The target is a DUF4258 domain-containing protein from Methanomicrobia.

Target sequence: MVMIEYYKHAEDQIKERMIRKEEVEMTIKNPIEVVNGRDDRKIAHKVFDDKVLRVIYEKEDDKIIVVSAYRTNPRRYSRR

Starting antibody Fv, numbered sequentially along each chain: VH: EVQLVESGGGLVQPGGSLRLSCAASGFTFSSKSFSWVRQAPGKGLEWVSLIRKSGATNYADSVKGRFIISRDNSKNTLYLQMNSLRAEDTAVYYCARMGFGWSMSVWGQGTTVTVSS VL: DIQLTQSPSFLSASVGDRVTITCRASQGEDTYAAWYQQKPGKAPKLLIYGTTILQSGVPSRFSGSGSGTEFKLTISSLQPEDFATYYCQQKSDSLRFTFGQGTRLEIK

Here is the predicted structure of the unmutated complex.
Amino acid sequence: MVMIEYYKHAEDQIKERMIRKEEVEMTIKNPIEVVNGRDDRKIAHKVFDDKVLRVIYEKEDDKIIVVSAYRTNPRRYSRR
Amino acid sequence: EVQLVESGGGLVQPGGSLRLSCAASGFTFSSKSFSWVRQAPGKGLEWVSLIRKSGATNYADSVKGRFIISRDNSKNTLYLQMNSLRAEDTAVYYCARMGFGWSMSVWGQGTTVTVSS
Amino acid sequence: DIQLTQSPSFLSASVGDRVTITCRASQGEDTYAAWYQQKPGKAPKLLIYGTTILQSGVPSRFSGSGSGTEFKLTISSLQPEDFATYYCQQKSDSLRFTFGQGTRLEIK
């Protein structure tokens, strides 16, 4: 079982950006794509409506801590 | 049990060299990043160097060009090669495993390096 | 590089007191702080990472807060085993690390 926690800044960002933790966790658990980010972070993508949710996280063993999340325009994600 | 154990400290003359080792056990070594951190007698903590799980390295300005961090994943061992040693390098040297937020979640007991003429 | 200044550098307090140690960074962006406890002759021990997250096994009387350039470690009710030196730590964007100069906490 993967435990998902949030840095305080990430909690503030998702509230400010009107992103639900449910959407963040769906993106981590069932992404359309996962890429490498800065500082050994991972970036998961998932399409919601006509936007892509990007979730930046750190992973160690069976624990995940969300660093940031935001929506962006699809570039090459044409289907959901 | 997760454990880091430093060795290789000792007395060395200025200009000399010394190689420190950090033996790791109880976790998957190749998936982790590590730092060396030192502490001069009666002083605070000073970060020395980082090696990432990718093998990429970084150094404090005070040691860059003189110290070389390395790892041998097959031996679960982290190294610090210290060259052109100076008196100000005298310290207890700790190895540390990096964790969430690039914090230092696991520390060894330290090994003492004394640089004296 | 980030420079970290802790205040106070030295603190005398009694068992049961609430204490706060402040760490100020020379540069502010979306950075996190970590806090360490060190007793004489021992390696440092991680207390708090990500500014607010308590490391496993650390008593709940320890807490972290802050944002921007100012971060705080609070001990809500000092215990005899809490008398130690405390360090804050941050990283730069290029993965270089800085510790504060330390705060020595002693029995009044």

All structures and outcomes here were predicted by computation, and none was measured in an experiment.

## Heavy 52

Binding to the target under the replacement R to K at heavy position 52 was predicted to be impaired. In the starting design, this CDR-H2 arginine formed a salt bridge with target D40. Lysine kept the charge but made no stable contact, and light L95 also lost its hold on target D39. The shorter side chain probably left this acidic loop less well supported. The starting design remained the template, the best design so far and the basis for the next mutant.

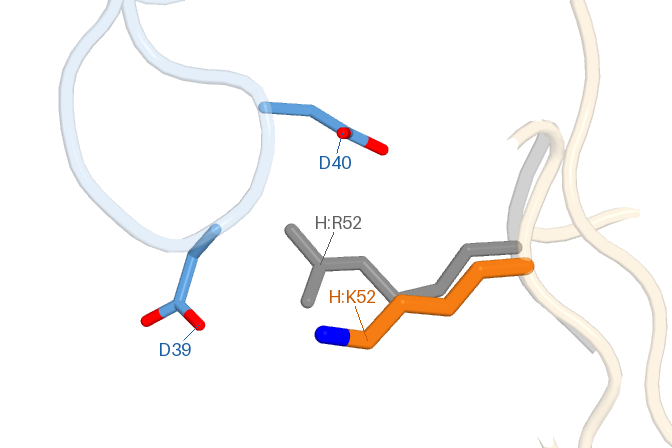
R to K at heavy position 52 beside target D39 and D40, with the old side chain in gray, the new one in orange and target residues in blue. These views use one predicted model apiece and draw its polar contacts as dashes; a bond that most other predictions lack is treated as absent in the text.

## Light 52

With T to V at light position 52, predicted engagement of the target waned sharply. The CDR-L2 threonine had only grazed target K8, and the mutant could not be placed reliably on the target. Valine is similar in size but lacks the hydroxyl, which may have mattered to the loop or its polar surroundings. So faint a contact did not explain the size of the loss.

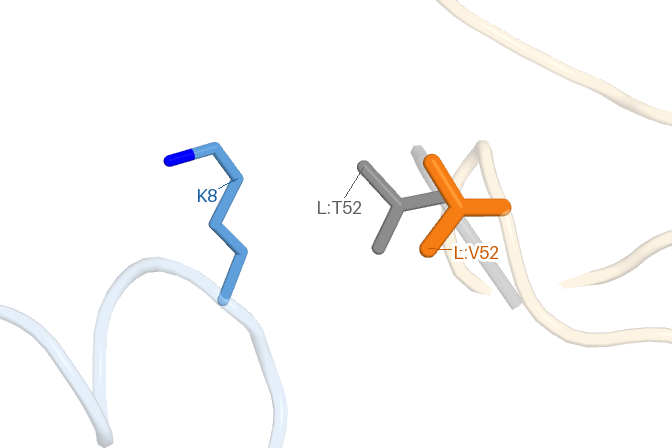
T to V at light position 52, with target K8.

## Heavy 100 and light 30

This mutant combined F to W at heavy position 100 with D to T at light position 30; modelled binding was greatly diminished. Heavy F100, in CDR-H3, had rested against target E58, K59, E60, K63 and I65, whereas light D30, in CDR-L1, had no lasting contact. No dependable complex emerged. The larger tryptophan may have crowded its site, but the two replacements were not tested separately.

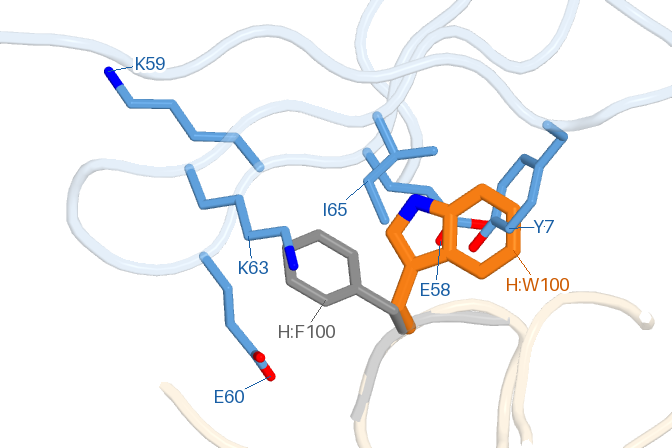
F to W at heavy position 100, laid onto the earlier design's pose, with target Y7, E58, K59, E60, K63 and I65.

## Heavy 102 and light 32

Under W to V at heavy position 102 and Y to K at light position 32, predicted binding was severely impaired. Heavy W102, in CDR-H3, had hydrogen-bonded to the backbone of target D39 and lain against D39 and D40. Light Y32, in CDR-L1, had leaned on target Y7 and H9. The mutant's placement was uncertain. Each replacement removed an aromatic surface, and valine has no side-chain hydrogen-bond donor, so either could have been responsible.

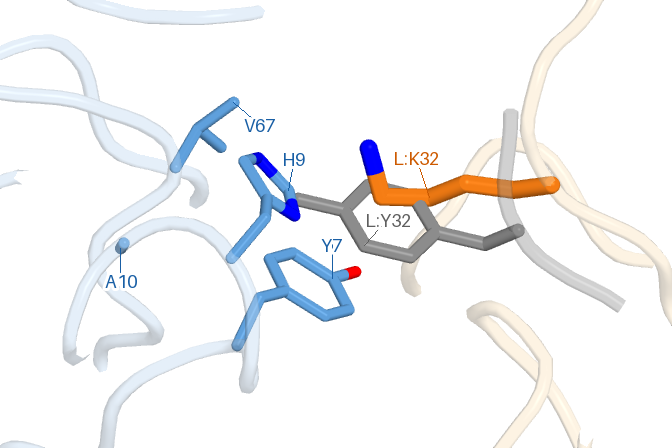
Y to K at light position 32, with target Y7, H9, A10 and V67.

## Heavy 100

Computed engagement by the mutant with F to M at heavy position 100 fell steeply. Methionine kept the phenylalanine's target neighbours, also reached I64 and added a backbone hydrogen bond to E60. Elsewhere, light Y49 lost its hydrogen bond to target K63, and light D93 its backbone hydrogen bond to target R38. The flexible side chain may have seated the antibody differently from the rigid ring, a cost that the extra local contacts did not repay.

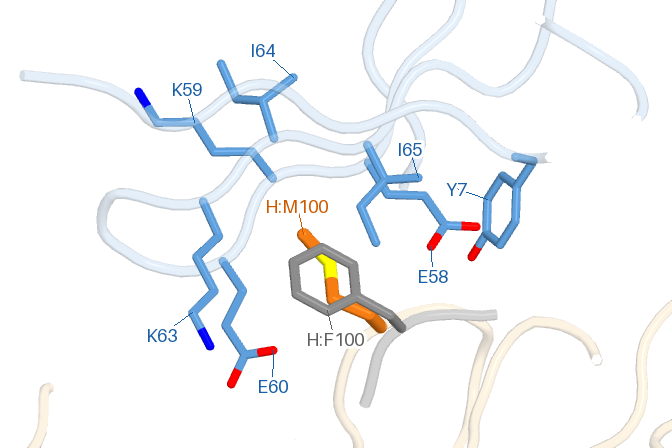
F to M at heavy position 100, with target Y7, E58, K59, E60, K63, I64 and I65.

## Heavy 33

The next mutant carried S to N at heavy position 33; predicted binding was enhanced. The CDR-H1 serine had only brushed target D40, while asparagine formed a hydrogen bond with it. The longer side chain, ending in an amide donor, probably reached the acidic residue more easily. Heavy K53 eased away from target D40, and light K91 no longer sat near the like charge of target R41. This mutant became the template.

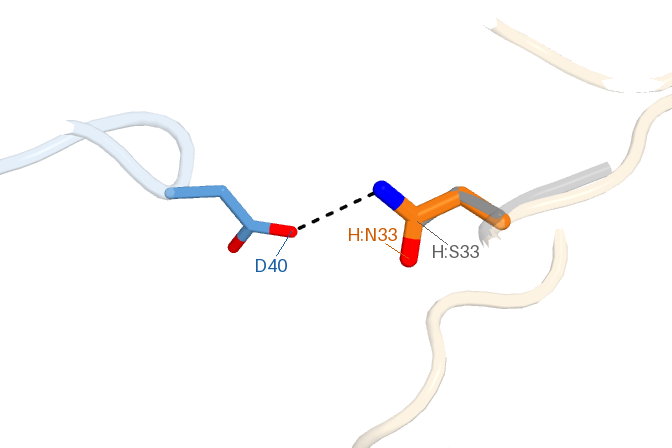
S to N at heavy position 33, with target D40.

## Light 53

Binding under I to R at light position 53 was predicted to improve. The CDR-L2 isoleucine had nestled against target Y7 and I65. Arginine kept both contacts and extended to target E5, forming a salt bridge with it and a hydrogen bond to the backbone of Y6. Its long stem apparently did the isoleucine's job while its charged tip added polar bonds, outweighing the nearby positive charge of target K63. The replacement joined heavy N33 in the template.

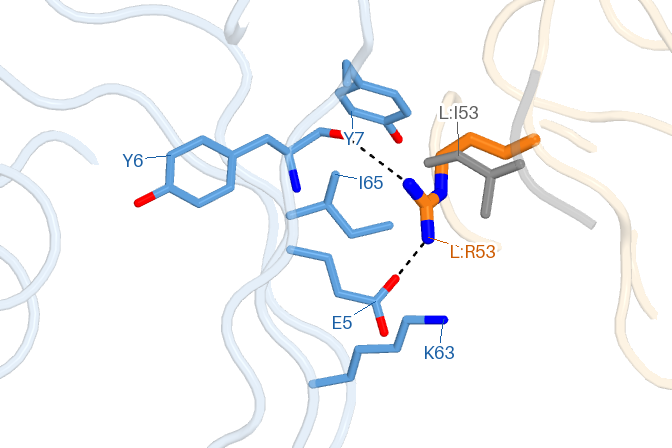
I to R at light position 53, with target E5, Y6, Y7, K63 and I65.

## Light 50 and 95

With G to A at light position 50 and L to F at light position 95, modelled engagement dropped sharply. Light G50, in CDR-L2, had skimmed target Y7, and light L95, in CDR-L3, had rested on target D39. No trustworthy binding arrangement was found. Both replacements added bulk, and even a methyl group can be too much where a glycine sits, but this pair alone could not show which was at fault.

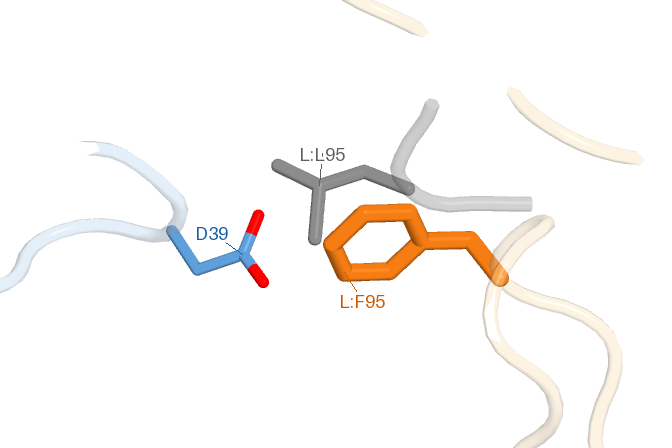
L to F at light position 95, with target D39.

## Light 95

This mutant had L to Y at light position 95 alone; predicted binding was essentially preserved. Tyrosine stayed against target D39 and added a hydrogen bond to its backbone, while heavy R52 lost its salt bridge with target D40. The gain and loss may have offset each other. Since an aromatic ring fitted here, light position 50 became the likelier culprit in the preceding pair. The template kept leucine.

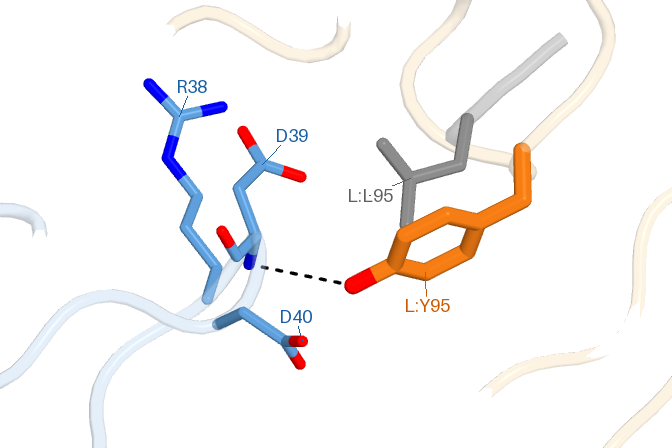
L to Y at light position 95, with target R38, D39 and D40.

## Light 50

Under G to N at light position 50, computed binding was heavily impaired. The glycine had made only glancing contact with target Y7, and the asparagine mutant had no reliable position on the target. Together with the alanine pair, this suggested either that there was no room for a side chain beside target Y7 or that CDR-L2 needed a backbone shape favored by glycine.

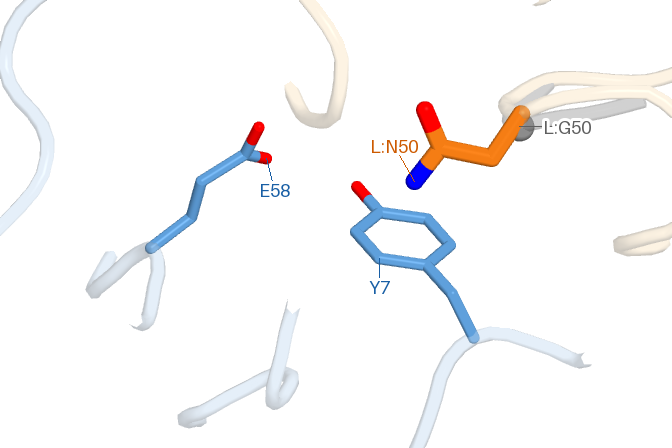
G to N at light position 50, laid onto the earlier design's pose, with target Y7 and E58.

## Heavy 53 and light 53

Predicted engagement by the mutant with K to R at heavy position 53 and R to G at light position 53 waned greatly. In CDR-H2, arginine turned a marginal contact with target D40 into a salt bridge, though it came close to the positive target K42. In CDR-L2, glycine gave up the contacts with target E5, Y6, Y7 and I65. That loss was probably the larger effect, given the earlier benefit of light R53, but neither replacement was tried alone.

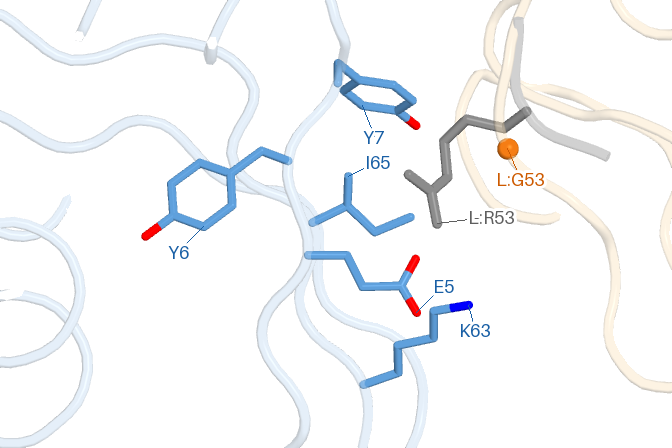
R to G at light position 53, with target E5, Y6, Y7, K63 and I65.

## Heavy 101

Here the replacement was G to I at heavy position 101; modelled binding was strongly diminished. The CDR-H3 glycine had made backbone hydrogen bonds with target Y7 and E58, and the mutant yielded no convincing complex. Such bonds require the main chain to approach closely, and a bulky, branched side chain probably blocked that approach or reshaped the loop.

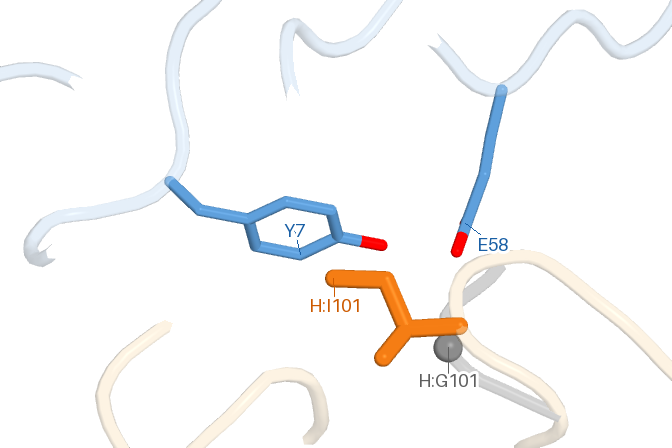
G to I at heavy position 101, laid onto the earlier design's pose, with target Y7 and E58.

## Heavy 98 and light 32

Binding under M to I at heavy position 98 and Y to F at light position 32 was predicted to be improved. In CDR-H3, isoleucine only grazed target E60, as methionine had. Phenylalanine kept the tyrosine's contact with target Y7, so the hydroxyl appeared dispensable, and light L95 slipped away from target D39. These contacts did not explain the gain, and neither replacement could be credited alone. Both entered the template.

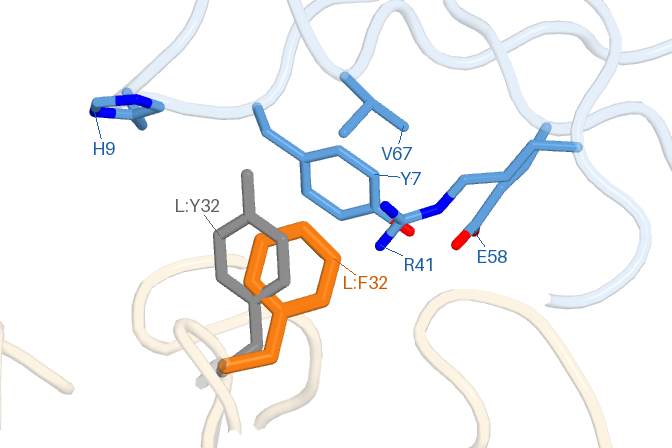
Y to F at light position 32, with target Y7, H9, R41, E58 and V67.

## Heavy 101 and light 32

With G to L at heavy position 101 and F back to Y at light position 32, expected engagement fell sharply. The template's heavy G101 backbone had bonded to target Y7 and E58, and its light F32 had lain against Y7, but the mutant could not be positioned with confidence. Leucine was the likelier cause, since earlier templates had accommodated light Y32 and isoleucine alone at heavy position 101 had been similarly disruptive.

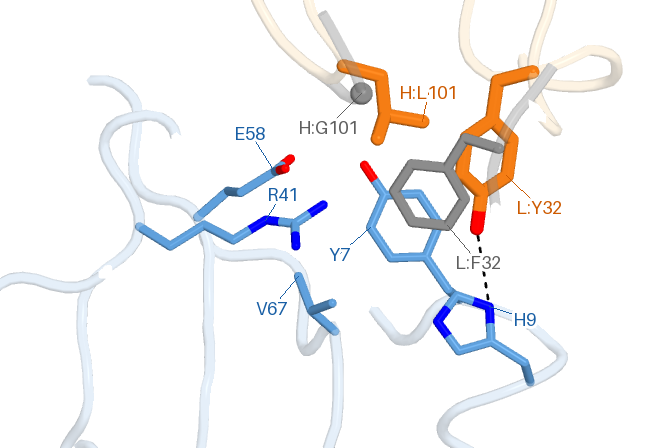
F to Y at light position 32 and G to L at heavy position 101, with target Y7, H9, R41, E58 and V67.

## Heavy 100

This mutant carried F to G at heavy position 100; predicted binding was diminished. The ring's broad contact shrank to faint touches on target Y7, E58 and E60, and light Y49 and R53 both lost contact with target I65. Heavy K32 went from resting against target E60 to forming a salt bridge with it, perhaps cushioning the loss. The drop was milder than methionine's on an earlier template, suggesting that fit mattered more than simply filling the space. Phenylalanine stayed.

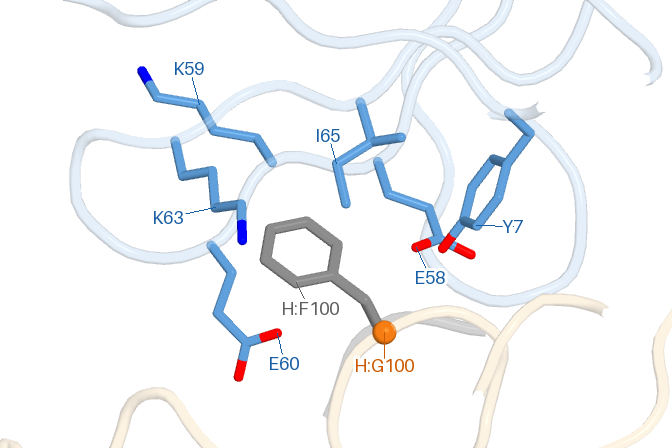
F to G at heavy position 100, with target Y7, E58, K59, E60, K63 and I65.

## Heavy 52

Under R to E at heavy position 52, computed binding was about the same. Glutamate lost the salt bridge with target D40 and made no persistent contact, but neighbouring heavy K53 formed a bridge with D40 instead. That handover, along with heavy N33, may explain why charge reversal was tolerated here when lysine had been costly in the starting design. The template retained arginine.

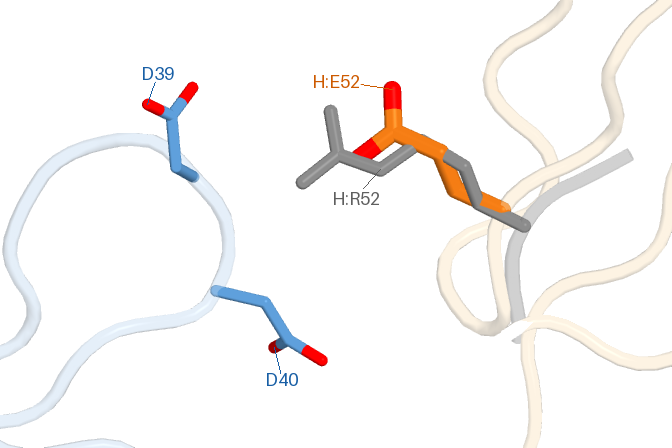
R to E at heavy position 52, with target D39 and D40.

## Light 93

Predicted engagement by the mutant with D to E at light position 93 persisted largely unchanged. The CDR-L3 aspartate had made a backbone hydrogen bond with target R38, whereas the longer glutamate only brushed target D39. That bond therefore seemed to contribute little in this template, which kept aspartate.

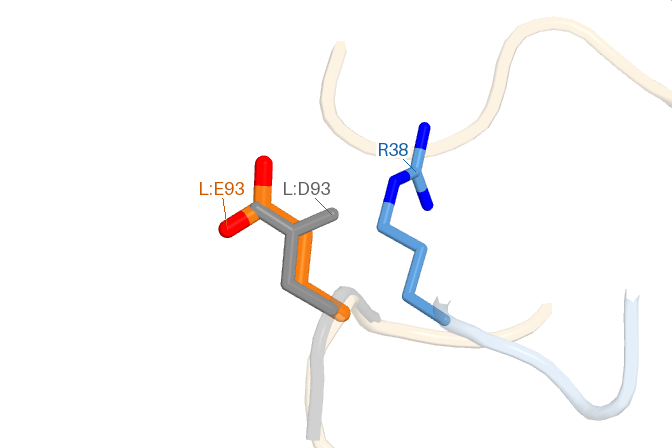
D to E at light position 93, with target R38.

## The resulting design

The best design carried S to N at heavy position 33, M to I at heavy position 98, Y to F at light position 32 and I to R at light position 53. Its interface was modelled with confidence, and its predicted binding was far better than that of the starting design.

Final sequence: VH: EVQLVESGGGLVQPGGSLRLSCAASGFTFSSKNFSWVRQAPGKGLEWVSLIRKSGATNYADSVKGRFIISRDNSKNTLYLQMNSLRAEDTAVYYCARIGFGWSMSVWGQGTTVTVSS VL: DIQLTQSPSFLSASVGDRVTITCRASQGEDTFAAWYQQKPGKAPKLLIYGTTRLQSGVPSRFSGSGSGTEFKLTISSLQPEDFATYYCQQKSDSLRFTFGQGTRLEIK

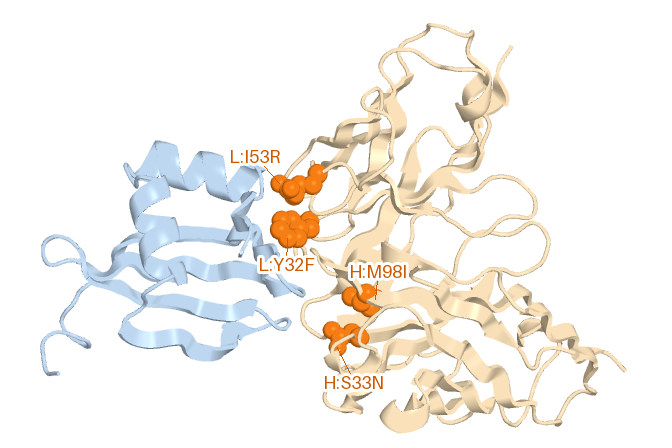
The whole final complex, with the target in pale blue, the binder in pale orange and the side chains that differ from the start as orange spheres.

## What the predictions favored

Around target Y7, E58 and I65, the predictions favored a close fit: phenylalanine at heavy position 100, glycine at heavy 101 for backbone bonding, and glycine at light 50. Light position 53 did best with arginine, long enough to cover target Y7 and I65 and pair with E5. An aromatic ring at light 32 accompanied every improvement, with phenylalanine adopted only as part of a pair.

At the target's acidic loops, the predictions favored hydrogen-bond donors and positive charges. Heavy N33 and a basic residue in CDR-H2 met target D40, heavy W102 and light K91 held target D39, and heavy K32 paired with target D61. Of these, W102 was changed only in a pair, and K91 and K32 were never varied.

Light positions 93 and 95 tolerated some change, as did heavy 52 when its neighbour took over the salt bridge. The predictions argued against adding side chains at the two glycines, replacing heavy F100, stripping light R53, or exchanging light T52, which lay against target K8 in the final model, for valine.